The target is peptidyl-prolyl cis-trans isomerase C.

Target sequence: MASKVRASHILVKTEAEAKAVLGNLRAGDDFATVAKKFSTCPSGKKGGDLGWFGKGMMVKEFEDAAFKAKVGEIVGPVKTKFGYHLIKVTETK

Starting antibody Fv (each chain numbered sequentially, with H: for heavy, L: for light and no prefix for the target): VH: EVTLKESGPALVKPTQTLTLTCTFSGFSDDVFDTLVGWIRQPPGKALEWLANIYYDDRKDYNPSLKNRLTISKDTSKNQVVLTMTNMDPVDTATYYCARREPFEGFVWGQGTMVTVSS VL: DIQMTQSPSSLSASVGDRVTITCLASEDVYEDVAWYQQKPGKAPKLLIYAADVLKSGVPSRFSGSGSGTDYTLTISSLQPEDFATYYCQQYFDPPWTFGGGTKVEIK

This is the structural model for those sequences.
């Protein structure tokens, strides 16, 4: 099991927004471009990239989804106290 | 808006145990859903990390101090507690707590000055 | 343990100058680098995290860059309120470590 992952995310306020964004991503839109347009997180300006993190660095719901995902897979919507996330794991180690 | 406040004694004698408390306010939900850490800064010197406690109660300690440090949390009081045994004048410093803000970096408390002298 | 070697330890500059501060990590920290500003008697204030992400509310004259072992904080046009000591920090692996600090003095 990986001890650290690198992931990107898109954070939106509502589940309806998250489902709409997921539809864009599944239609083939670029994850970084969609993150720049829709994400409410500061990381959206960087295409959603959060860099590397280990367990304990994020909230549990986000962490569980990120560490379970396969590299390249888009998972979500994931509900946290911050809103709804779409998550793409880009690397593991 | 989350705020952190350190509290504890301003003066400690050599060999005594220091107990510091970090109290959180401004949360509407669980303050312990990410990590909290302690950092110190001797007067005029660089910052030194001491310990982390994670949401699942895992702990990491500065290896140079690990035999002297204990970190714990009291979820009923919204507090994180640090104890440091066998205090020495070299441990005189401002002690800060800090909390990981997922997706936004870190938030620090104002710090509390602890002087260790006879 | 990962060492952060910060340089210079101090500098003097004029208002309007471009200021560059560097941190060298003893091994790759994968952009898990934060930069802090600290004024006398105050707690450190986060400026930059993830090597180059500007914390909300921090003026755009501050920027971070770097990858691997080499990281840089830049102030594009120094202002009088930027007189402070600046620290880098790696938070990739515990023990988390800080650079030794850079004191910026305004001429």
């Amino acid at each position: 099991m990986a001890s650290k992952v690198r992931a990107s995310h898109i954070l939106v306020k509502t589940e309806a927004e998250a489902k709409a964004v997921l539809g864009n991503l599944r239609a083939g839109d670029d994850f970084a471009t969609v993150a720049k347009k829709f994400s409410t997180c500061p990381s959206g300006k960087k295409g959603g990239d959060l860099g590397w993190f280990g367990k304990g660095m994020m909230v549990k719901e986000f962490e569980d989804a990120a560490f379970k995902a396969k590299v390249g897979e888009i998972v979500g919507p994931v509900k946290t106290k911050f809103g709804y996330h779409l998550i793409k794991v880009t690397e593991t180690k | 808006e989350v705020t952190l406040k350190e509290s504890g004694p301003a003066l400690v004698k050599p060999t005594q145990t220091l107990t510091l408390t970090c109290t959180f306010s401004g949360f509407s939900d669980d303050v312990f859903d990410t990590l909290v850490g302690w950092i110190r800064q001797p007067p005029g010197k660089a910052l030194e990390w001491l310990a982390n406690i994670y949401y699942d109660d895992r702990k990491d300690y500065n290896p140079s101090l690990k035999n002297r440090l204990t970190i714990s949390k009291d979820t009923s009081k919204n507090q994180v507690v640090l104890t440091m045994t066998n205090m020495d004048p070299v441990d005189t410093a401002t002690y800060y707590c800090a909390r990981r803000e997922p997706f936004e970096g870190f938030v620090w408390g104002q710090g509390t000055m602890v002087t260790v002298s006879s | 343990d990962i060492q952060m070697t910060q340089s210079p330890s101090s500098l003097s500059a004029s208002v309007g100058d471009r200021v560059t501060i560097t941190c060298l990590a003893s091994e790759d920290v994968y952009e898990d680098v934060a930069w802090y500003q600290q004024k006398p008697g105050k707690a450190p204030k986060l400026l930059i995290y993830a090597a180059d992400v500007l914390k909300s509310g921090v003026p755009s004259r501050f920027s971070g860059s770097g990858s691997g072992t080499d990281y840089t904080l830049t102030i594009s046009s120094l202002q009088p309120e930027d007189f402070a000591t600046y620290y880098c920090q790696q938070y990739f692996d515990p023990p988390w470590t800080f650079g030794g600090g850079t004191k910026v003095e305004i001429k």

Every structure and binding outcome here is a computed prediction, with no experiment behind it.

Trial 1. Would the H:T34N variant hurt the binder's grip on the target?

Result: Yes, it is predicted to weaken binding severely. H:Thr34, in CDR-H1, only grazes the target's Gly56 and Met57, yet with asparagine there the binder can no longer be placed reliably on the target. Such light contacts do not explain so large a loss. One possibility is that the branched threonine supports the shape of its own loop in a way that the more polar asparagine cannot. The starting design stays.

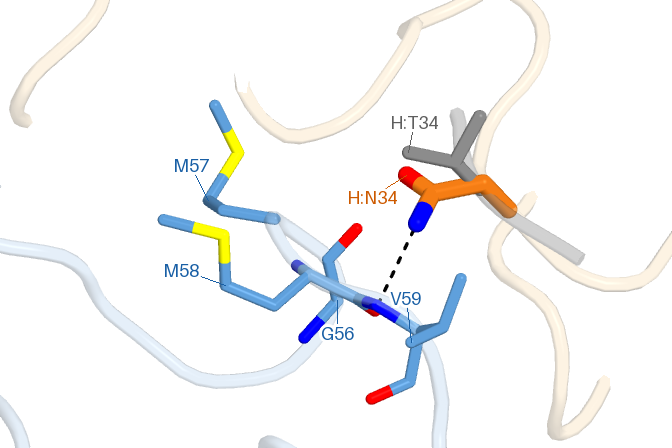
H:T34N beside target residues Gly56, Met57, Met58 and Val59, with the old side chain in gray, the new one in orange and the target's residues in blue. Each close-up shows one of several predicted models, with close polar atoms joined by dashes; the discussion ignores those that don't recur across predictions.

Trial 2. Would you keep the H:E104Y variant or drop it?

Result: Keep it; predicted binding improves. H:Glu104, in CDR-H3, rests against the target's Pro42. Tyrosine holds that contact and also reaches Phe82. Both partners are nonpolar, so an aromatic ring plausibly suits them better than a carboxylate with no charge to pair with. Elsewhere, a salt bridge between L:Glu31 and the target's Arg6 disappears, but the variant still comes out ahead and becomes the best design so far.

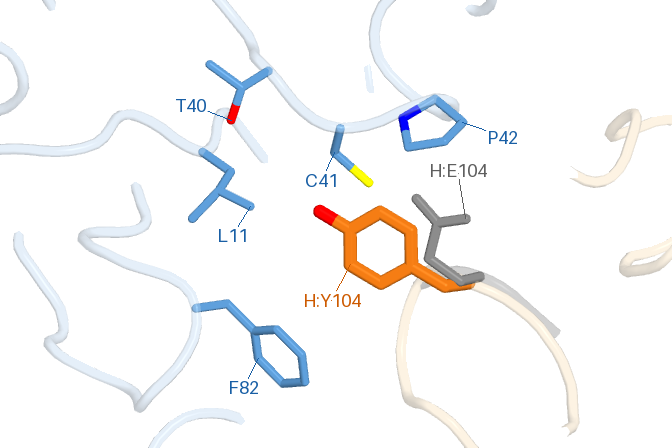
H:E104Y with target residues Leu11, Thr40, Cys41, Pro42 and Phe82.

Trial 3. With H:E101D, is binding to the target tightened or loosened?

Result: Greatly loosened, by the look of the prediction. H:Glu101, in CDR-H3, just brushes the target's Phe82. Aspartate carries the same charge on a side chain one carbon shorter and actually sits more snugly against Phe82, but L:Tyr91 loses its packing with the target's Met57. Drawing the charge closer to the backbone may disturb the loop and its neighbors, though the contacts hardly account for the size of the drop. The glutamate stays.

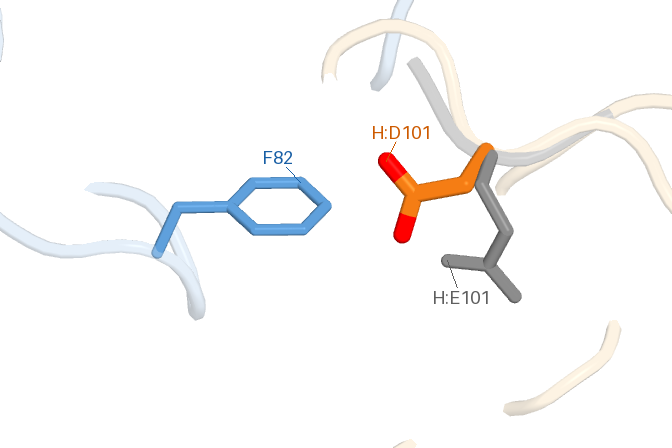
H:E101D next to the target's Phe82.

Trial 4. Does binding rise after H:F103S?

Result: No, computed binding falls steeply. H:Phe103 reaches from CDR-H3 into a pocket lined by the target's His9, Leu50, Met58, Phe62, Phe82 and His85. With serine, no dependable model of the complex emerges. A small polar side chain cannot fill a largely aromatic and hydrophobic cavity, which suggests that the phenyl ring anchors the interface. The change is dropped.

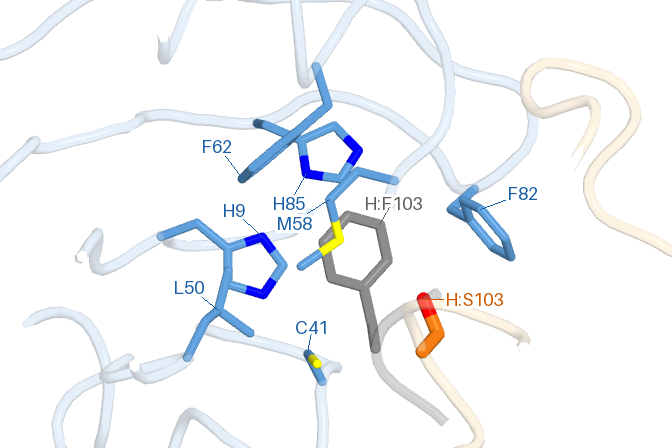
H:F103S, laid onto the earlier design's pose, among target residues His9, Cys41, Leu50, Met58, Phe62, Phe82 and His85.

Trial 5. Would the H:R58K variant weaken the binder's hold?

Result: No, binding is expected to hold about steady. H:Arg58, in CDR-H2, donates a hydrogen bond to the backbone of the target's Lys55. Lysine keeps the positive charge but finds no lasting contact with the target. The hydrogen bond therefore seems to be worth little, perhaps because water can satisfy that backbone just as well. With nothing gained, the best design so far keeps its arginine.

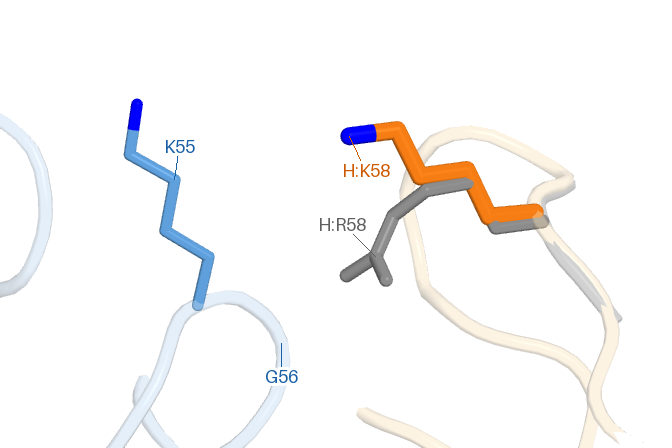
H:R58K near target residues Lys55 and Gly56.

Trial 6. Would you keep H:D33G or drop it?

Result: Drop it; modelled binding suffers badly. H:Asp33, in CDR-H1, lies against the target's Lys81 and forms a salt bridge with it. With glycine, the binder's position on the target becomes uncertain. Losing the charge pair is a likely cause, especially as the positive H:Arg99 also sits near Lys81. Glycine may make the loop floppier too, and this trial cannot separate the two effects.

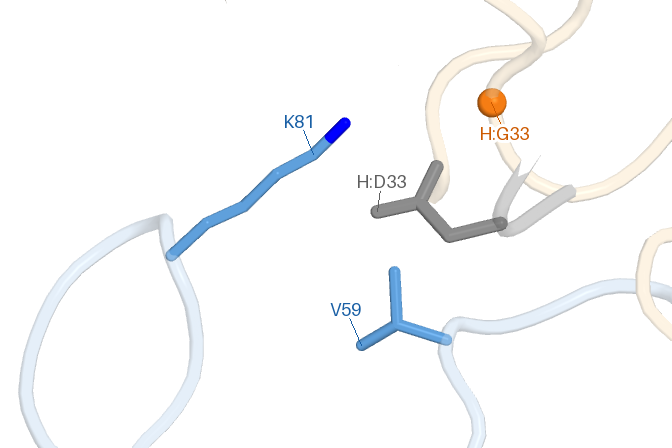
H:D33G, superimposed on the earlier design's pose, with target residues Val59 and Lys81.

Trial 7. With H:Y55G, is binding tightened or loosened?

Result: Loosened, and by a lot, according to the prediction. H:Tyr55, in CDR-H2, lies across the target's Gly56, Lys60 and Glu63 and hydrogen-bonds to Glu63. The glycine variant gives no trustworthy bound arrangement. Glycine removes both the ring and its hydroxyl while freeing the backbone, so this result alone does not say which matters most. The tyrosine stays.

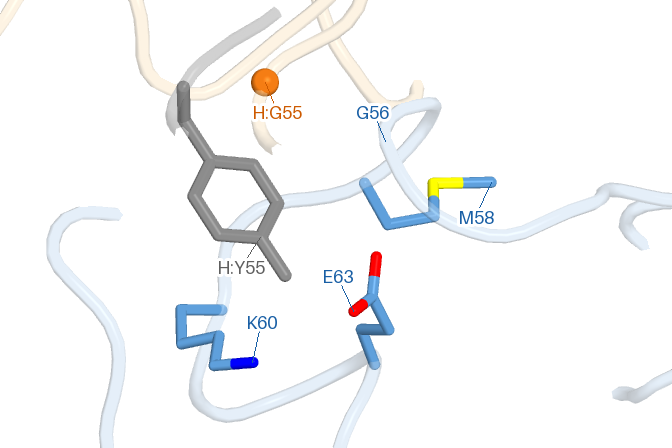
H:Y55G with target residues Gly56, Met58, Lys60 and Glu63.

Trial 8. Does binding rise after H:Y55L?

Result: No, it is predicted to fall. Where tyrosine fits closely against the target's Gly56, Lys60 and Glu63, leucine only skims Gly56, Met58 and Lys60, and loses Glu63 altogether. H:Pro102 picks up a contact with the target's Val59, without making up the difference. Leucine does less harm than glycine, so some bulk appears to help, but a short branched side chain probably cannot cover this surface as a flat ring does. The change is set aside.

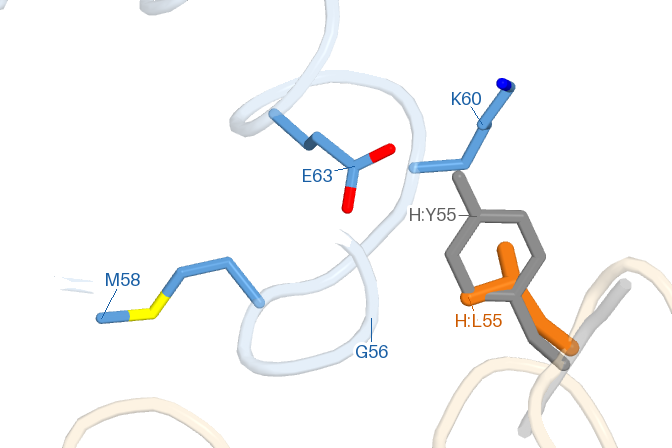
H:Y55L with target residues Gly56, Met58, Lys60 and Glu63.

Trial 9. Would the L:Y91F variant hurt the binder's grip on the target?

Result: Yes, it is expected to weaken binding. L:Tyr91, in CDR-L3, presses against the target's Met57, whereas phenylalanine makes only glancing contact. The two differ by just a hydroxyl, so that group may help hold the ring in place or add to the contact itself. The salt bridge from L:Glu31 to the target's Arg6 returns but does not rescue the variant, and tyrosine is retained.

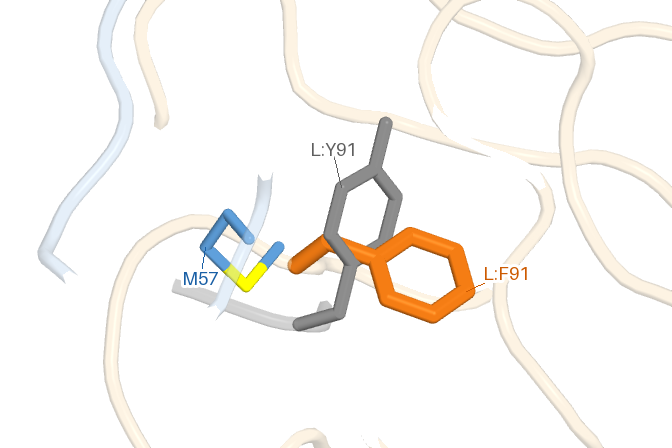
L:Y91F beside the target's Met57.

Trial 10. Is H:R100W a change to keep or to drop?

Result: Keep it; computed binding improves. H:Arg100, in CDR-H3, leans on the target's Met57 and hydrogen-bonds to its backbone. Tryptophan does both as well, and the neighboring H:Glu101 now settles against the target's Phe82. An indole offers a hydrogen-bond donor together with a broad, uncharged face, which is probably a better partner for methionine. This change joins H:E104Y in the best design so far.

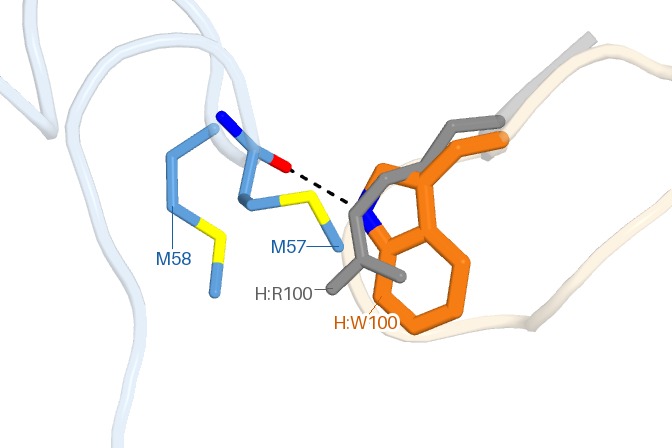
H:R100W with target residues Met57 and Met58.

Trial 11. With L:D32N, is binding to the target tightened or loosened?

Result: Tightened, by the look of the model. L:Asp32, in CDR-L1, scarcely reaches the target's Trp52, while asparagine forms a hydrogen bond to that residue's backbone. The likely reason is that an amide can donate to a backbone carbonyl, which a charged carboxylate of nearly the same shape cannot. Over in the heavy chain, H:Asp33 closes up against the target's Lys81 and H:Glu101 gains a salt bridge to it, so part of the benefit may be indirect. The change is carried forward with H:R100W/H:E104Y.

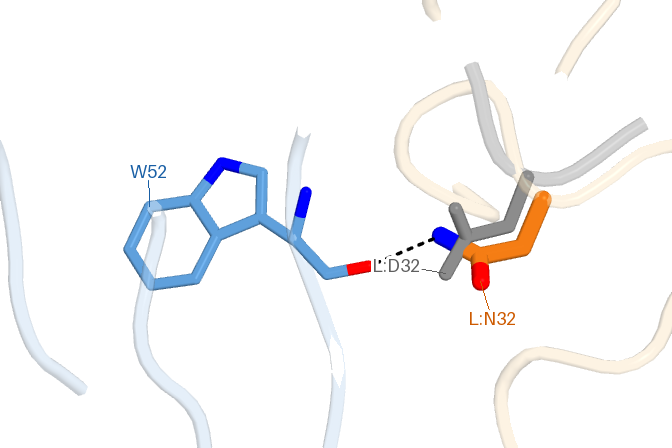
L:D32N next to the target's Trp52.

Trial 12. Does binding go up after H:P102Y?

Result: No, predicted binding drops sharply. H:Pro102, in CDR-H3, nestles against the target's Met58 and Phe82. Tyrosine keeps these contacts and adds Met57 and Val59, and H:Phe103 also reaches Val59. However, H:Glu101 loses both its salt bridge to the target's Lys81 and its packing with Phe82. Proline restricts the backbone and may set the loop shape on which its neighbors depend, a role that extra touching surface would not replace. The proline stays.

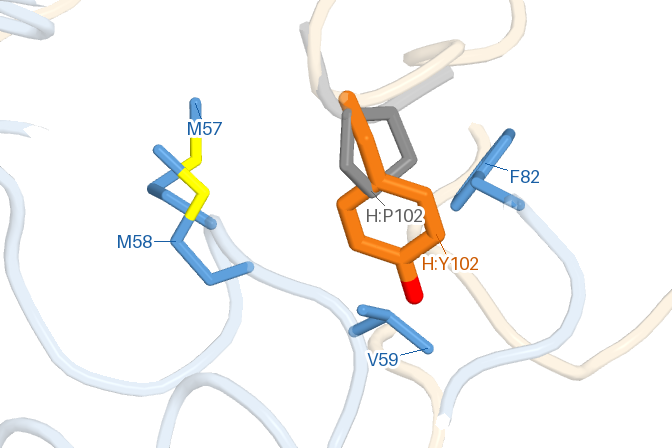
H:P102Y among target residues Met57, Met58, Val59 and Phe82.

Trial 13. Would H:D30Q cost the binder any of its grip?

Result: No, modelled binding stays about level. H:Asp30, in CDR-H1, is only marginally in touch with the target's Lys81, and the same is true of glutamine. Unlike H:Asp33, this aspartate makes no salt bridge to the lysine, which may be why its charge is dispensable. The best design so far is unchanged.

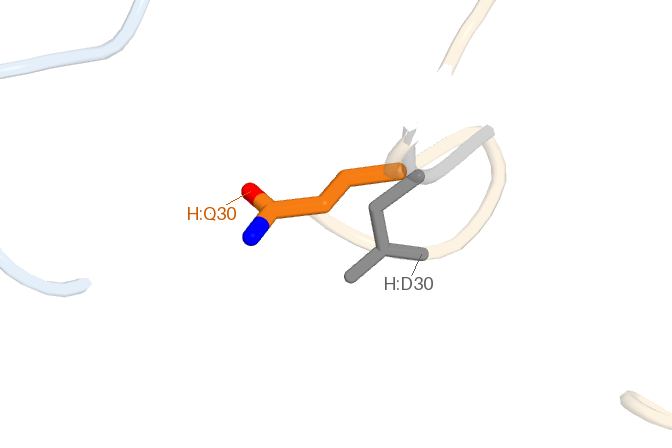
H:D30Q, with no target residue close enough to be drawn.

Trial 14. Would you keep the H:Y55F variant or drop it?

Result: Either way; predicted binding hardly shifts. Phenylalanine covers the target's Gly56, Lys60 and Glu63 as tyrosine does, but lacks the hydrogen bond to Glu63. Set beside the losses with glycine and leucine, this points to the aromatic ring as the useful part, with the hydroxyl adding little. The same substitution is costly at L:Tyr91, so a hydroxyl's value depends on its surroundings. The best design so far keeps H:Tyr55.

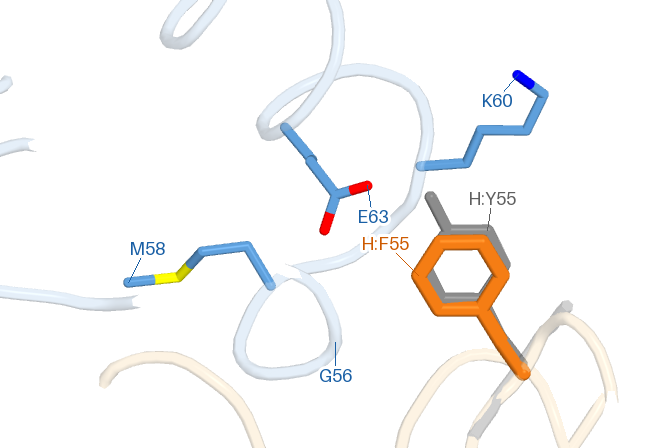
H:Y55F with target residues Gly56, Met58, Lys60 and Glu63.

Trial 15. With L:Y91W, is binding tightened or loosened?

Result: Loosened, going by the prediction. Tryptophan lies against the target's Met57 just as tyrosine does, but the salt bridge between H:Glu101 and the target's Lys81 is lost. The larger ring may nudge CDR-H3 out of position. Since phenylalanine also falls short here, the site seems to prefer tyrosine's particular size and polarity over aromatic character alone. The change is dropped.

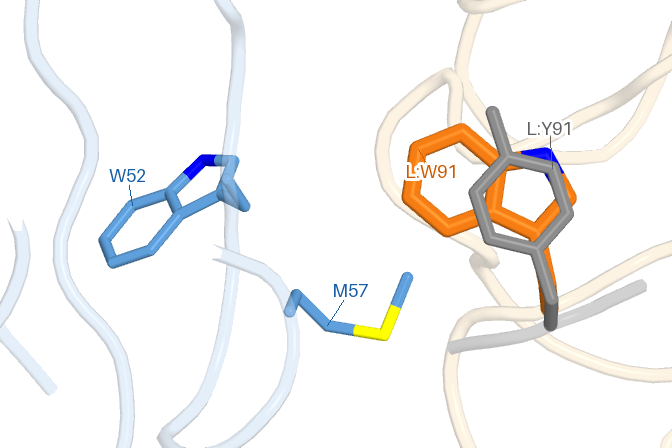
L:Y91W with target residues Trp52 and Met57.

The best design overall carries H:R100W/H:E104Y/L:D32N. It is predicted to bind far better than the starting design, and its interface is modelled with confidence.

Final sequence: VH: EVTLKESGPALVKPTQTLTLTCTFSGFSDDVFDTLVGWIRQPPGKALEWLANIYYDDRKDYNPSLKNRLTISKDTSKNQVVLTMTNMDPVDTATYYCARWEPFYGFVWGQGTMVTVSS VL: DIQMTQSPSSLSASVGDRVTITCLASEDVYENVAWYQQKPGKAPKLLIYAADVLKSGVPSRFSGSGSGTDYTLTISSLQPEDFATYYCQQYFDPPWTFGGGTKVEIK

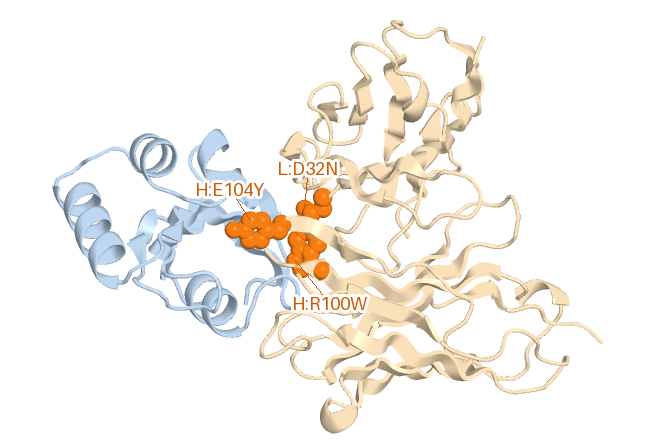
The whole final complex, with the target in pale blue, the binder in pale orange and the side chains changed by H:R100W/H:E104Y/L:D32N as orange spheres.

So what does this target want from a binder? The predictions favor an aromatic-rich CDR-H3: H:Phe103 in the pocket around the target's Leu50, Met58 and Phe62, H:Tyr104 across Pro42 and Phe82, and H:Trp100 against Met57, with H:Pro102 probably holding the loop in shape. They also favor tyrosine at L:91 beside Met57, and either tyrosine or phenylalanine at H:55 over Gly56, Lys60 and Glu63.

Among polar contacts, they favor the acidic H:Asp33 and H:Glu101 paired with the target's Lys81, and a neutral amide at L:32 for the backbone of Trp52. There is more freedom at H:30 and H:58, which accept glutamine and lysine respectively.

The predictions argue against trading the rings at H:103 and H:55 for smaller side chains, stripping away H:Asp33, or putting a bulky ring in place of H:Pro102. They also warn against assuming that similar residues are interchangeable, since even modest swaps at H:Thr34, H:Glu101 and L:Tyr91 weaken computed binding.